Designing a minibinder against a Pyrococcus kukulkanii nucleotidyltransferase family protein

Target sequence: MLNPKTRELKRFLNFLTLYPKLSQLREEWIEGLGIYGSFSRGENKEGSDVDIWIYTQEEDMIRVAKFQRKLRDTLKREVDLLVLTPKKIERLKKEDPIFLL

Starting binder: PIIFRIFPPPKKKEEKLTEKEENREIKEIAKRFKEALDKGEDDAVIVMPPLSPEAIRRLAALVLKLV

This is the structural model for those sequences.
Amino acid sequence: MLNPKTRELKRFLNFLTLYPKLSQLREEWIEGLGIYGSFSRGENKEGSDVDIWIYTQEEDMIRVAKFQRKLRDTLKREVDLLVLTPKKIERLKKEDPIFLL
Amino acid sequence: PIIFRIFPPPKKKEEKLTEKEENREIKEIAKRFKEALDKGEDDAVIVMPPLSPEAIRRLAALVLKLV
């Protein structure tokens, strides 16, 4: 995990363990989905929450809450869900590009 | 960091990829991943097509072999 290449390899392999389940949760209003945080960096501890981002045109609290419940049920662990919209991405690019593209 | 994007909106919904198509896709994904690693890119994006469980296992094996 120590050097950058090993870290990215571990991150990719961790992502692949989740990919089958995440791909089953596709919904038309979700235009992108991925992982972030310690799990994405390969630094997760056993039983850690999973940090997941989704991209959508408009944030709908009811749809998001239902989707988060689906994630928890499918992944069998707590999920920290980050909802990204075009407006939020534009704001983050200006102020804090830490986690974005 | 290399970012994995699961759902590029499908231009046209088509059914699952054939095995031949899956093998081509996983080879391309592994190649792009290796290229991003070798260049030290910290903002590379890899778009994930629909893949069967067997294709995912083959992709993991391929990546481990290349790296």
């Amino acid at each position: 995990m120590l050097n950058p290449k090993t870290r990215e390899l571990k991150r990719f392999l961790n992502f692949l363990t989740l990919y089958p389940k995440l791909s089953q949760l596709r919904e038309e209003w979700i235009e992108g989905l991925g992982i972030y945080g310690s799990f994405s960096r390969g630094e997760n501890k056993e039983g850690s929450d999973v940090d997941i981002w989704i991209y959508t045109q408009e944030e709908d609290m009811i749809r998001v809450a239902k989707f988060q419940r689906k994630l928890r049920d499918t992944l069998k662990r707590e999920v920290d869900l980050l909802v990204l919209t075009p407006k939020k991405i534009e704001r983050l690019k200006k102020e804090d590009p830490i986690f974005l593209l | 960091p290399i970012i994995f994007r699961i759902f590029p909106p499908p231009k046209k919904k088509e059914e699952k990829l054939t095995e031949k198509e899956e093998n081509r896709e996983i080879k391309e994904i592994a190649k792009r991943f290796k290229e991003a690693l070798d260049k030290g890119e910290d903002d590379a994006v890899i778009v994930m097509p629909p893949l069967s469980p067997e294709a995912i296992r083959r992709l993991a094996a391929l990546v481990l072999k290349l790296v």

Every structure and outcome described here comes from computer prediction, and none is an experimental measurement.

With the starting binder as the baseline, what does R5Q + L51M do?

Result: Predicted binding is essentially unchanged, so neither change is kept. On the binder's strand, Gln5 rests against the target's Trp53, which Arg5 only grazes. In a loop, Met51 gives up most of Leu51's contact with the target's Tyr19. A small gain and a small loss may cancel.

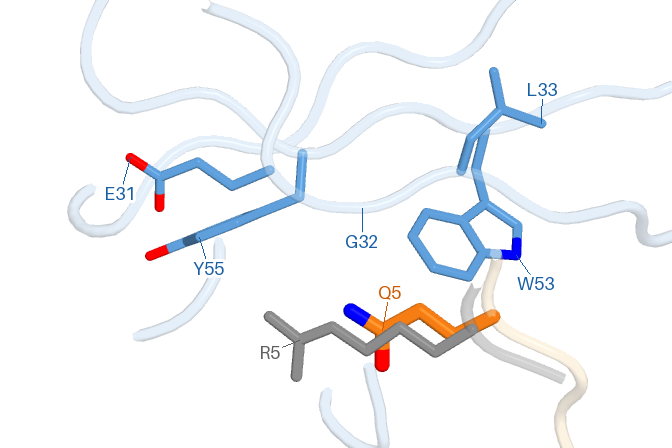
R5Q beside target Glu31, Gly32, Leu33 and Trp53, with the old side chain gray, the new one orange and target residues blue. The close-ups each come from a single predicted structure, whose polar contacts are dashed; the text goes by what most predictions agree on, which may be fewer bonds.

How does the binder respond to I3E + F33I?

Result: The pair is predicted to diminish binding sharply, leaving no reliable bound structure. In the baseline, Ile3 on the strand meets the target's Leu101, and Phe33 on the first helix lies against target Glu8, Leu9 and Phe12. Adding a charge at one hydrophobic contact and shrinking another could each be costly.

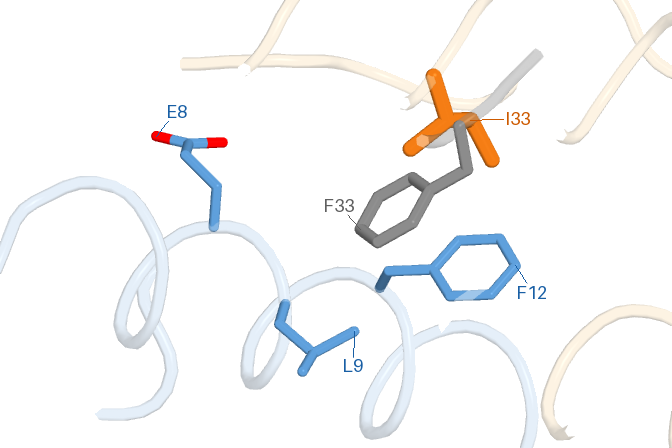
F33I with target Glu8, Leu9 and Phe12.

What happens with P49G + V63Y?

Result: The modelled interaction gets much weaker, and the binder's placement becomes uncertain. Its Pro49 normally makes a backbone hydrogen bond to the target's Tyr19, while Val63, on the second helix, touches target Phe12. Glycine may loosen the loop, and tyrosine may be too bulky for valine's space.

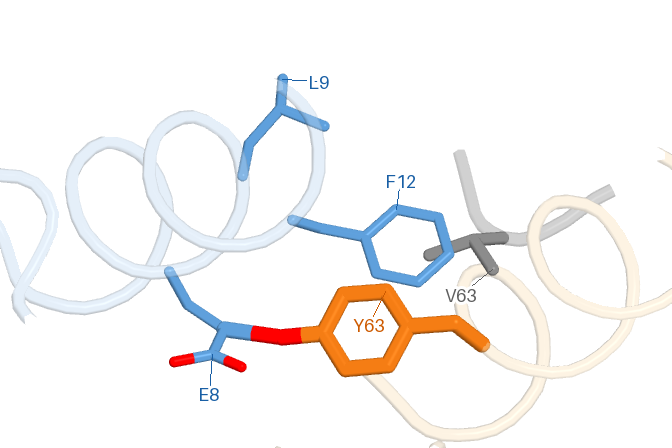
V63Y with target Glu8, Leu9 and Phe12.

Does F4W + L51F help or hurt?

Result: It is expected to hurt. On the strand, Trp4 keeps Phe4's contacts with target Phe12 and Phe15 but loses Arg11, and the binder's Phe51 hardly reaches target Tyr19. Binder Ile2 and Phe33 also stop packing against target Glu8, and Ile56 leaves target Pro20. The larger rings may disturb the fit around them.

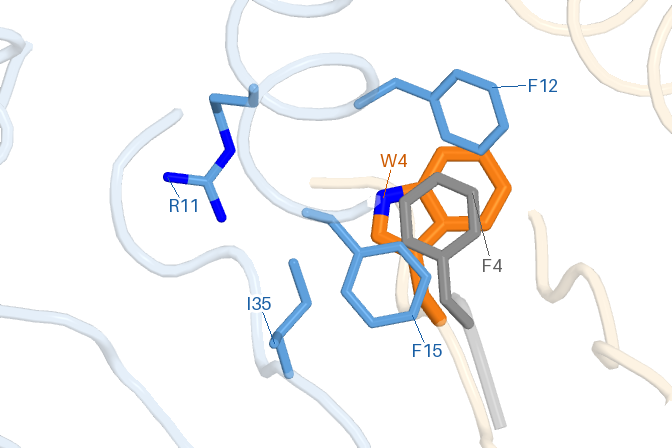
F4W with target Arg11, Phe12 and Phe15.

What about F7P + P50N, both in binder loops?

Result: This variant is predicted to boost binding greatly and becomes the baseline. Both positions touch the target only lightly before and after, with Pro7 near target Arg26 and Glu31, and Asn50 near Tyr19, Ser23 and Arg26. The clearer gains are elsewhere: binder Arg5 now meets target Gly32, and Pro9 meets Glu27 and Glu28. Proline restricts the backbone and may set the end of the strand in a favorable shape, though its effect cannot be separated from that of Asn50.

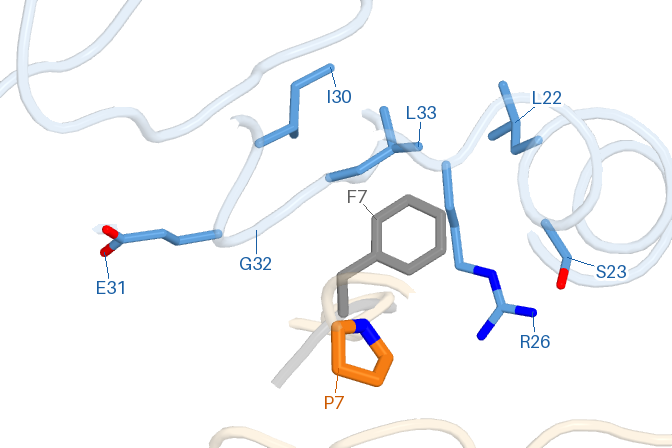
F7P with target Arg26, Glu31 and neighboring residues.

From this baseline, where does F4L + P9E lead?

Result: The modelled interaction gets weaker. Binder Leu4 still touches target Phe12 and Phe15, but has no ring to set against theirs. Binder Glu9 keeps Pro9's contacts with target Arg26 and Glu27 while losing Glu28, and Val63 parts from target Leu9. Reduced aromatic packing or a negative charge near the target's glutamates could be responsible.

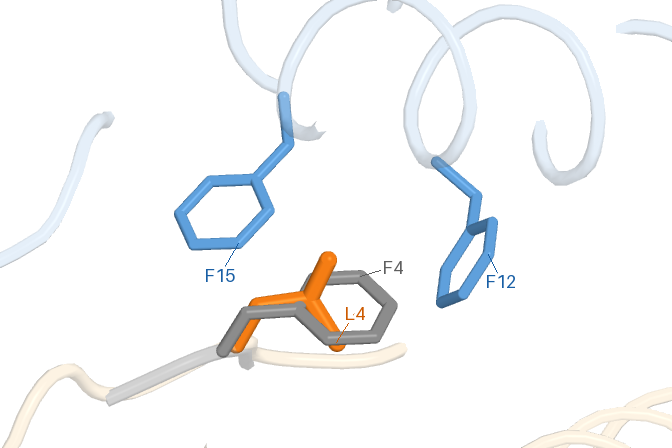
F4L with target Phe12 and Phe15.

How does F4Q + V67K fare?

Result: It is expected to hurt badly, and no dependable binding arrangement emerges. The baseline sets Phe4 against target Phe12 and Phe15, and its terminal Val67 against target Leu9. Polar glutamine and charged lysine are probably poor partners for these oily side chains.

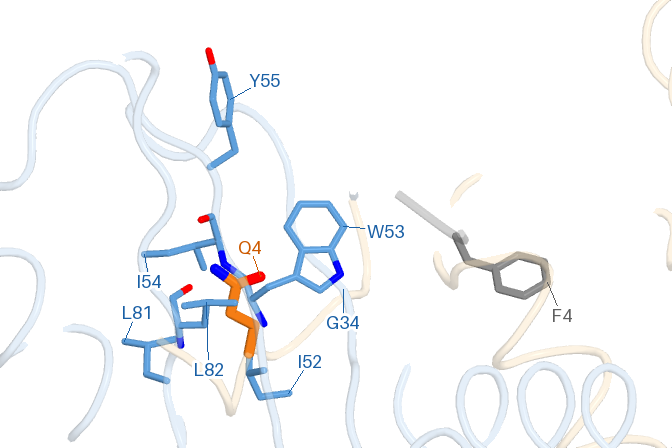
F4Q, with the variant laid onto the earlier design's pose, near target Gly34, Ile52, Trp53, Ile54 and Tyr55.

What is the effect of P1S + A60M?

Result: The pair is predicted to boost binding and is carried forward as the baseline. On the binder's second helix, Ala60 scarcely reaches target Leu13 and Leu16, whereas Met60 packs against both. Binder Val63 also gains target Leu13, although Ile56 loses Pro20. At the N-terminus, Ser1 has less contact with target Arg11 than Pro1 does. Methionine filling spare room beside the leucines is a plausible explanation, but it is not tested alone.

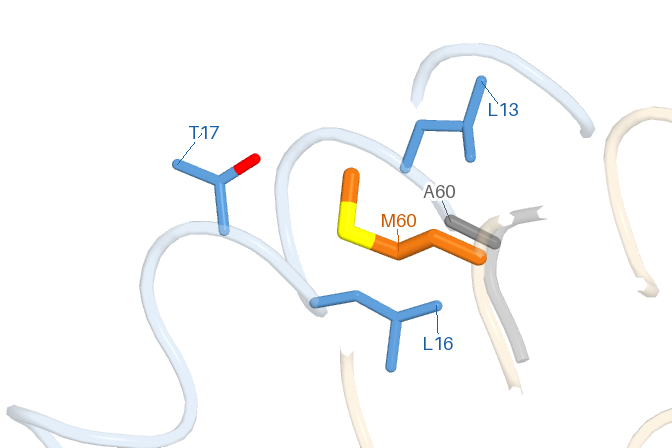
A60M with target Leu13, Leu16 and Thr17.

What follows from E28K + L37V on the binder's first helix?

Result: Predicted binding stays about level, and the baseline stands. Binder position 28 has no lasting contact with the target in either charge state. Val37 meets target Lys5 and Glu8 just as Leu37 does, so a smaller aliphatic side chain seems sufficient.

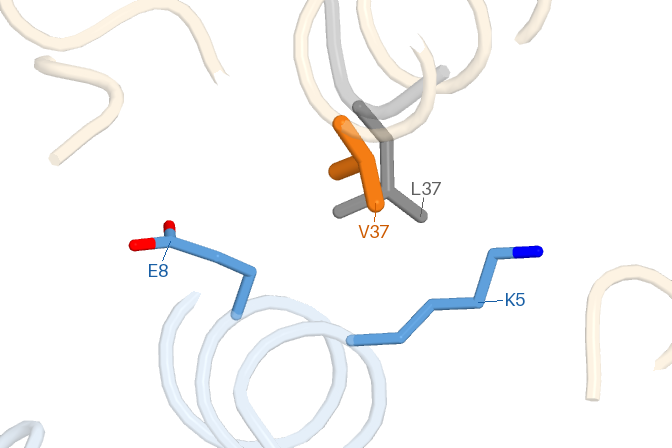
L37V with target Lys5 and Glu8.

How does K11R + L59N compare with the baseline?

Result: The modelled interaction gets far weaker, and the binder shifts on the target. Binder position 11 stays clear of the interface, but Asn59 on the second helix loses Leu59's contacts with target Phe12 and Leu16. Binder Arg5 also lets go of target Glu31, Gly32 and Trp53. New contacts, from Ile2 and Phe4 to target Arg11 and from Met48 to target Leu16, do not compensate. The likelier cause is the polar asparagine facing a hydrophobic patch.

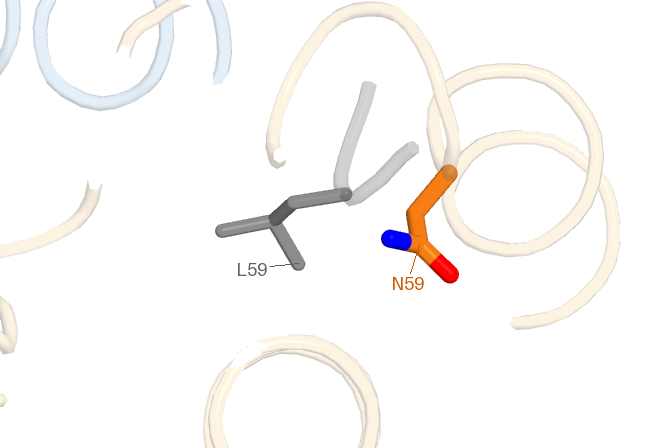
L59N, with the old binder laid onto the new pose and no target residue close enough to draw.

What does I3F + L37E do?

Result: It is predicted to diminish binding severely, with no trustworthy placement for the binder. In the baseline, Ile3 lies against target Trp53 and Leu37 against target Lys5 and Glu8. Glutamate could pair with that lysine, but it could also repel Glu8, and it removes hydrophobic surface. The bigger ring at binder position 3 may contribute too.

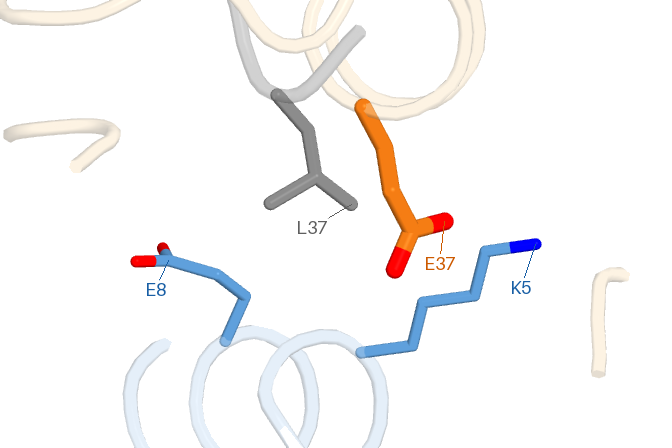
L37E with target Lys5 and Glu8.

And K16P + E28K?

Result: The change is expected to be roughly neutral and is not kept. Neither binder position, one in a long loop and one on the first helix, holds a steady contact with the target before or after, which probably explains the tolerance.

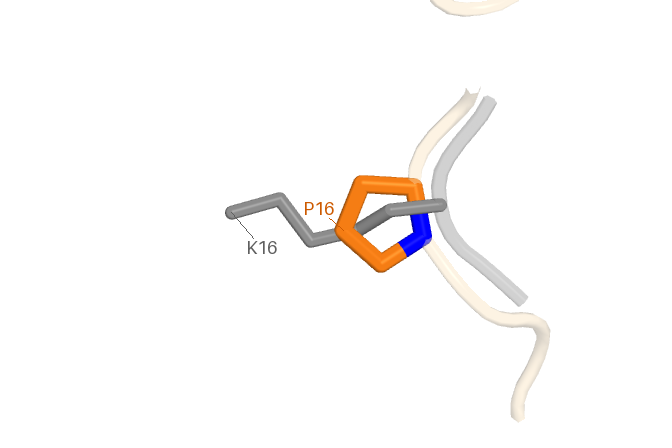
K16P, with no target residue close enough to draw.

What happens with M60R + V67L?

Result: The modelled interaction holds about steady, so the baseline remains. Binder Arg60 loses methionine's contact with target Leu16, but still packs against Leu13 and forms hydrogen bonds to its backbone and to Thr17. Leu67 takes over Val67's contact with target Leu9. Position 60 seems to accept a long side chain with a charged tip when polar partners are within reach.

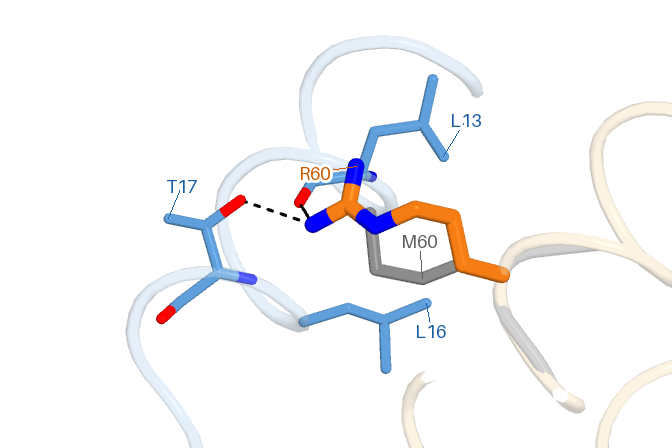
M60R with target Leu13, Leu16 and Thr17.

How does the binder take K13G + I56V?

Result: Predicted binding hardly moves, and these changes are left behind. Binder position 13 is a loop residue without persistent target contacts. On the second helix, Val56 preserves Ile56's packing against target Leu16 and Tyr19, suggesting that the extra carbon matters little.

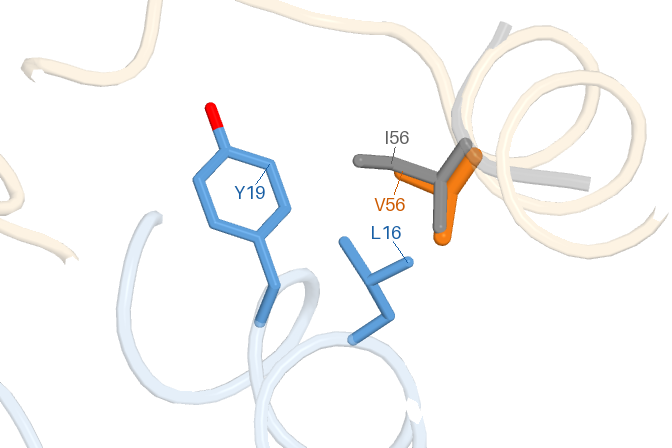
I56V with target Leu16 and Tyr19.

What comes of I6L + P7S?

Result: This pair is expected to hurt greatly. Like Ile6, the binder's Leu6 touches target Phe15, Tyr19, Leu22, Arg26 and Leu33, and its backbone bonds to that of Leu33. Ser7 even adds a backbone hydrogen bond to target Arg26, and Ile2 adds one to Arg11. However, binder Pro8 loses target Glu31 and Leu59 loses target Phe12. These contacts do not readily explain so large a drop. Proline's rigidity or isoleucine's preference for strands may matter.

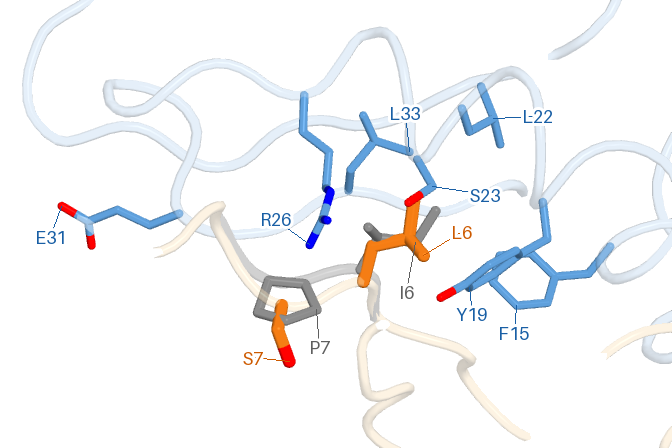
I6L + P7S with target Phe15, Tyr19, Leu22, Arg26, Glu31 and Leu33.

How does L37F + V63F turn out?

Result: The modelled interaction gets much weaker, and the complex is no longer predicted with confidence. The baseline's Leu37 meets target Lys5 and Glu8, while Val63 sits against target Leu9, Phe12 and Leu13. Both replacements are hydrophobic, so crowding is a reasonable suspect, as with tyrosine at position 63 earlier.

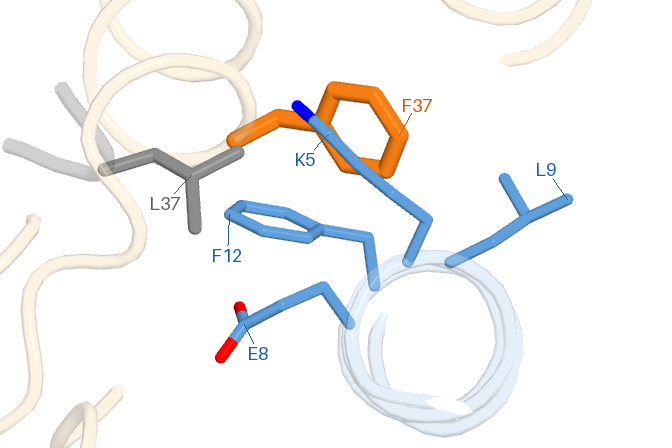
L37F with target Lys5, Glu8, Leu9 and Phe12.

What is the outcome of I2T + F33Y?

Result: It is predicted to diminish binding steeply, leaving the binder's position unresolved. Binder Ile2 hydrogen bonds to target Glu8 through its backbone, which threonine could in principle also do. Tyrosine adds a hydroxyl to the binder ring lying against target Glu8, Leu9 and Phe12, where it may lack room or a partner. Either change could be responsible.

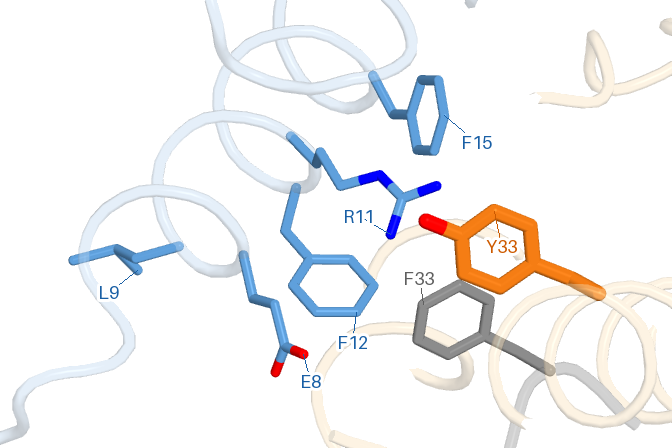
F33Y with target Glu8, Leu9 and Phe12.

What about F4W + D38Y?

Result: A large loss of binding is expected, and no convincing bound structure appears. In the baseline, Asp38 only brushes target Lys5, while Phe4 packs against target Phe12 and Phe15. Tryptophan at position 4 again accompanies a decline, pointing to a poor fit, although removing the negative charge near Lys5 could add to it.

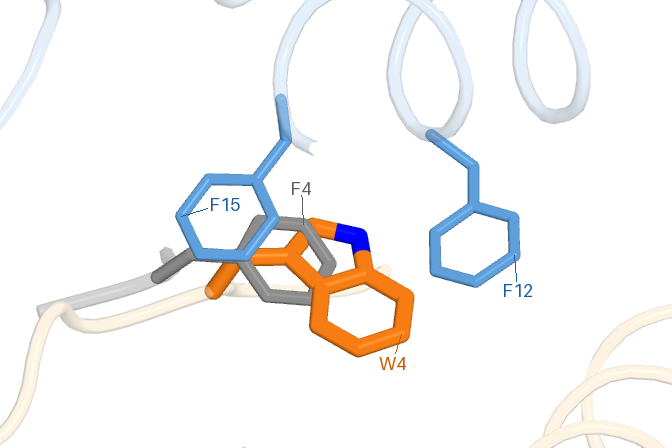
F4W with target Phe12 and Phe15.

How does I6K + F33W fare?

Result: The modelled interaction gets far weaker, with no settled way for the binder to sit. Lysine brings a charge to the binder position surrounded by target Phe15, Tyr19, Leu22, Arg26 and Leu33, a largely hydrophobic site whose arginine could repel it. Tryptophan enlarges the binder ring facing target Leu9 and Phe12. Both are plausible mismatches.

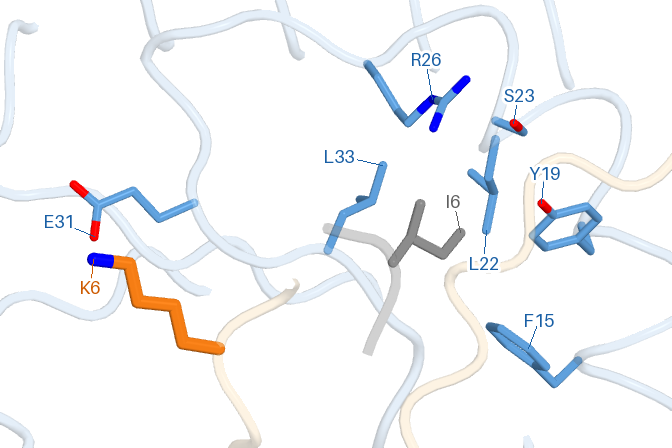
I6K, with the variant laid onto the earlier design's pose, near target Phe15, Tyr19, Leu22, Arg26 and Leu33.

The best design overall carries P1S + F7P + P50N + A60M. It is predicted to bind far better than the starting binder, and its interface is modelled with confidence.

Final binder: SIIFRIPPPPKKKEEKLTEKEENREIKEIAKRFKEALDKGEDDAVIVMPNLSPEAIRRLMALVLKLV

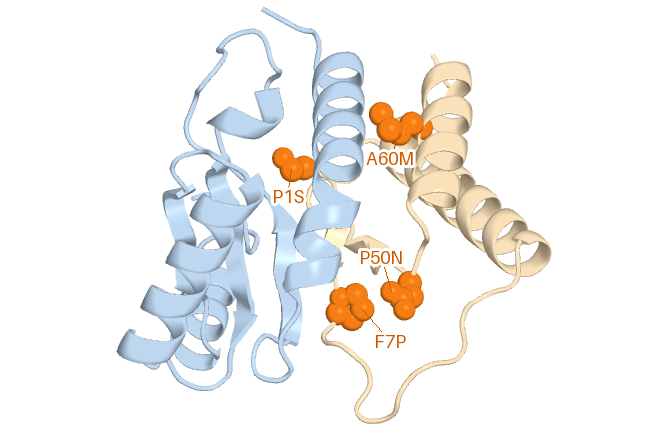
The whole final complex, with the target pale blue, the binder pale orange and side chains that differ from the start as orange spheres.

The predictions favor a binder that covers the target's hydrophobic helical face, from Leu9 to Leu22, and pairs a strand with the backbone of Leu33. Because changes come in pairs, individual preferences are inferences. On the binder's strand, the favored residues are Ile3 against target Trp53, Phe4 against Phe12 and Phe15, and Ile6 among Phe15, Tyr19, Leu22 and Leu33. Pro7 and Asn50 are favored together, and in the final model Asn50 hydrogen bonds to target Arg26 while the backbones of Pro49 and Leu51 bond to target Tyr19.

On the binder's helices, the predictions favor Phe33 against target Leu9 and Phe12, leucine or valine at 37, isoleucine or valine at 56, Leu59 against target Phe12 and Leu16, and a compact Val63. Position 60 suits a long side chain, methionine or arginine, that reaches target Leu13, and position 67 accepts valine or leucine. Binder positions 13, 16 and 28 appear tolerant. The predictions argue against polar or charged residues at the central hydrophobic contacts, new or larger rings at binder positions 4, 33, 37 and 63, and replacing the prolines at 7, 9 and 49.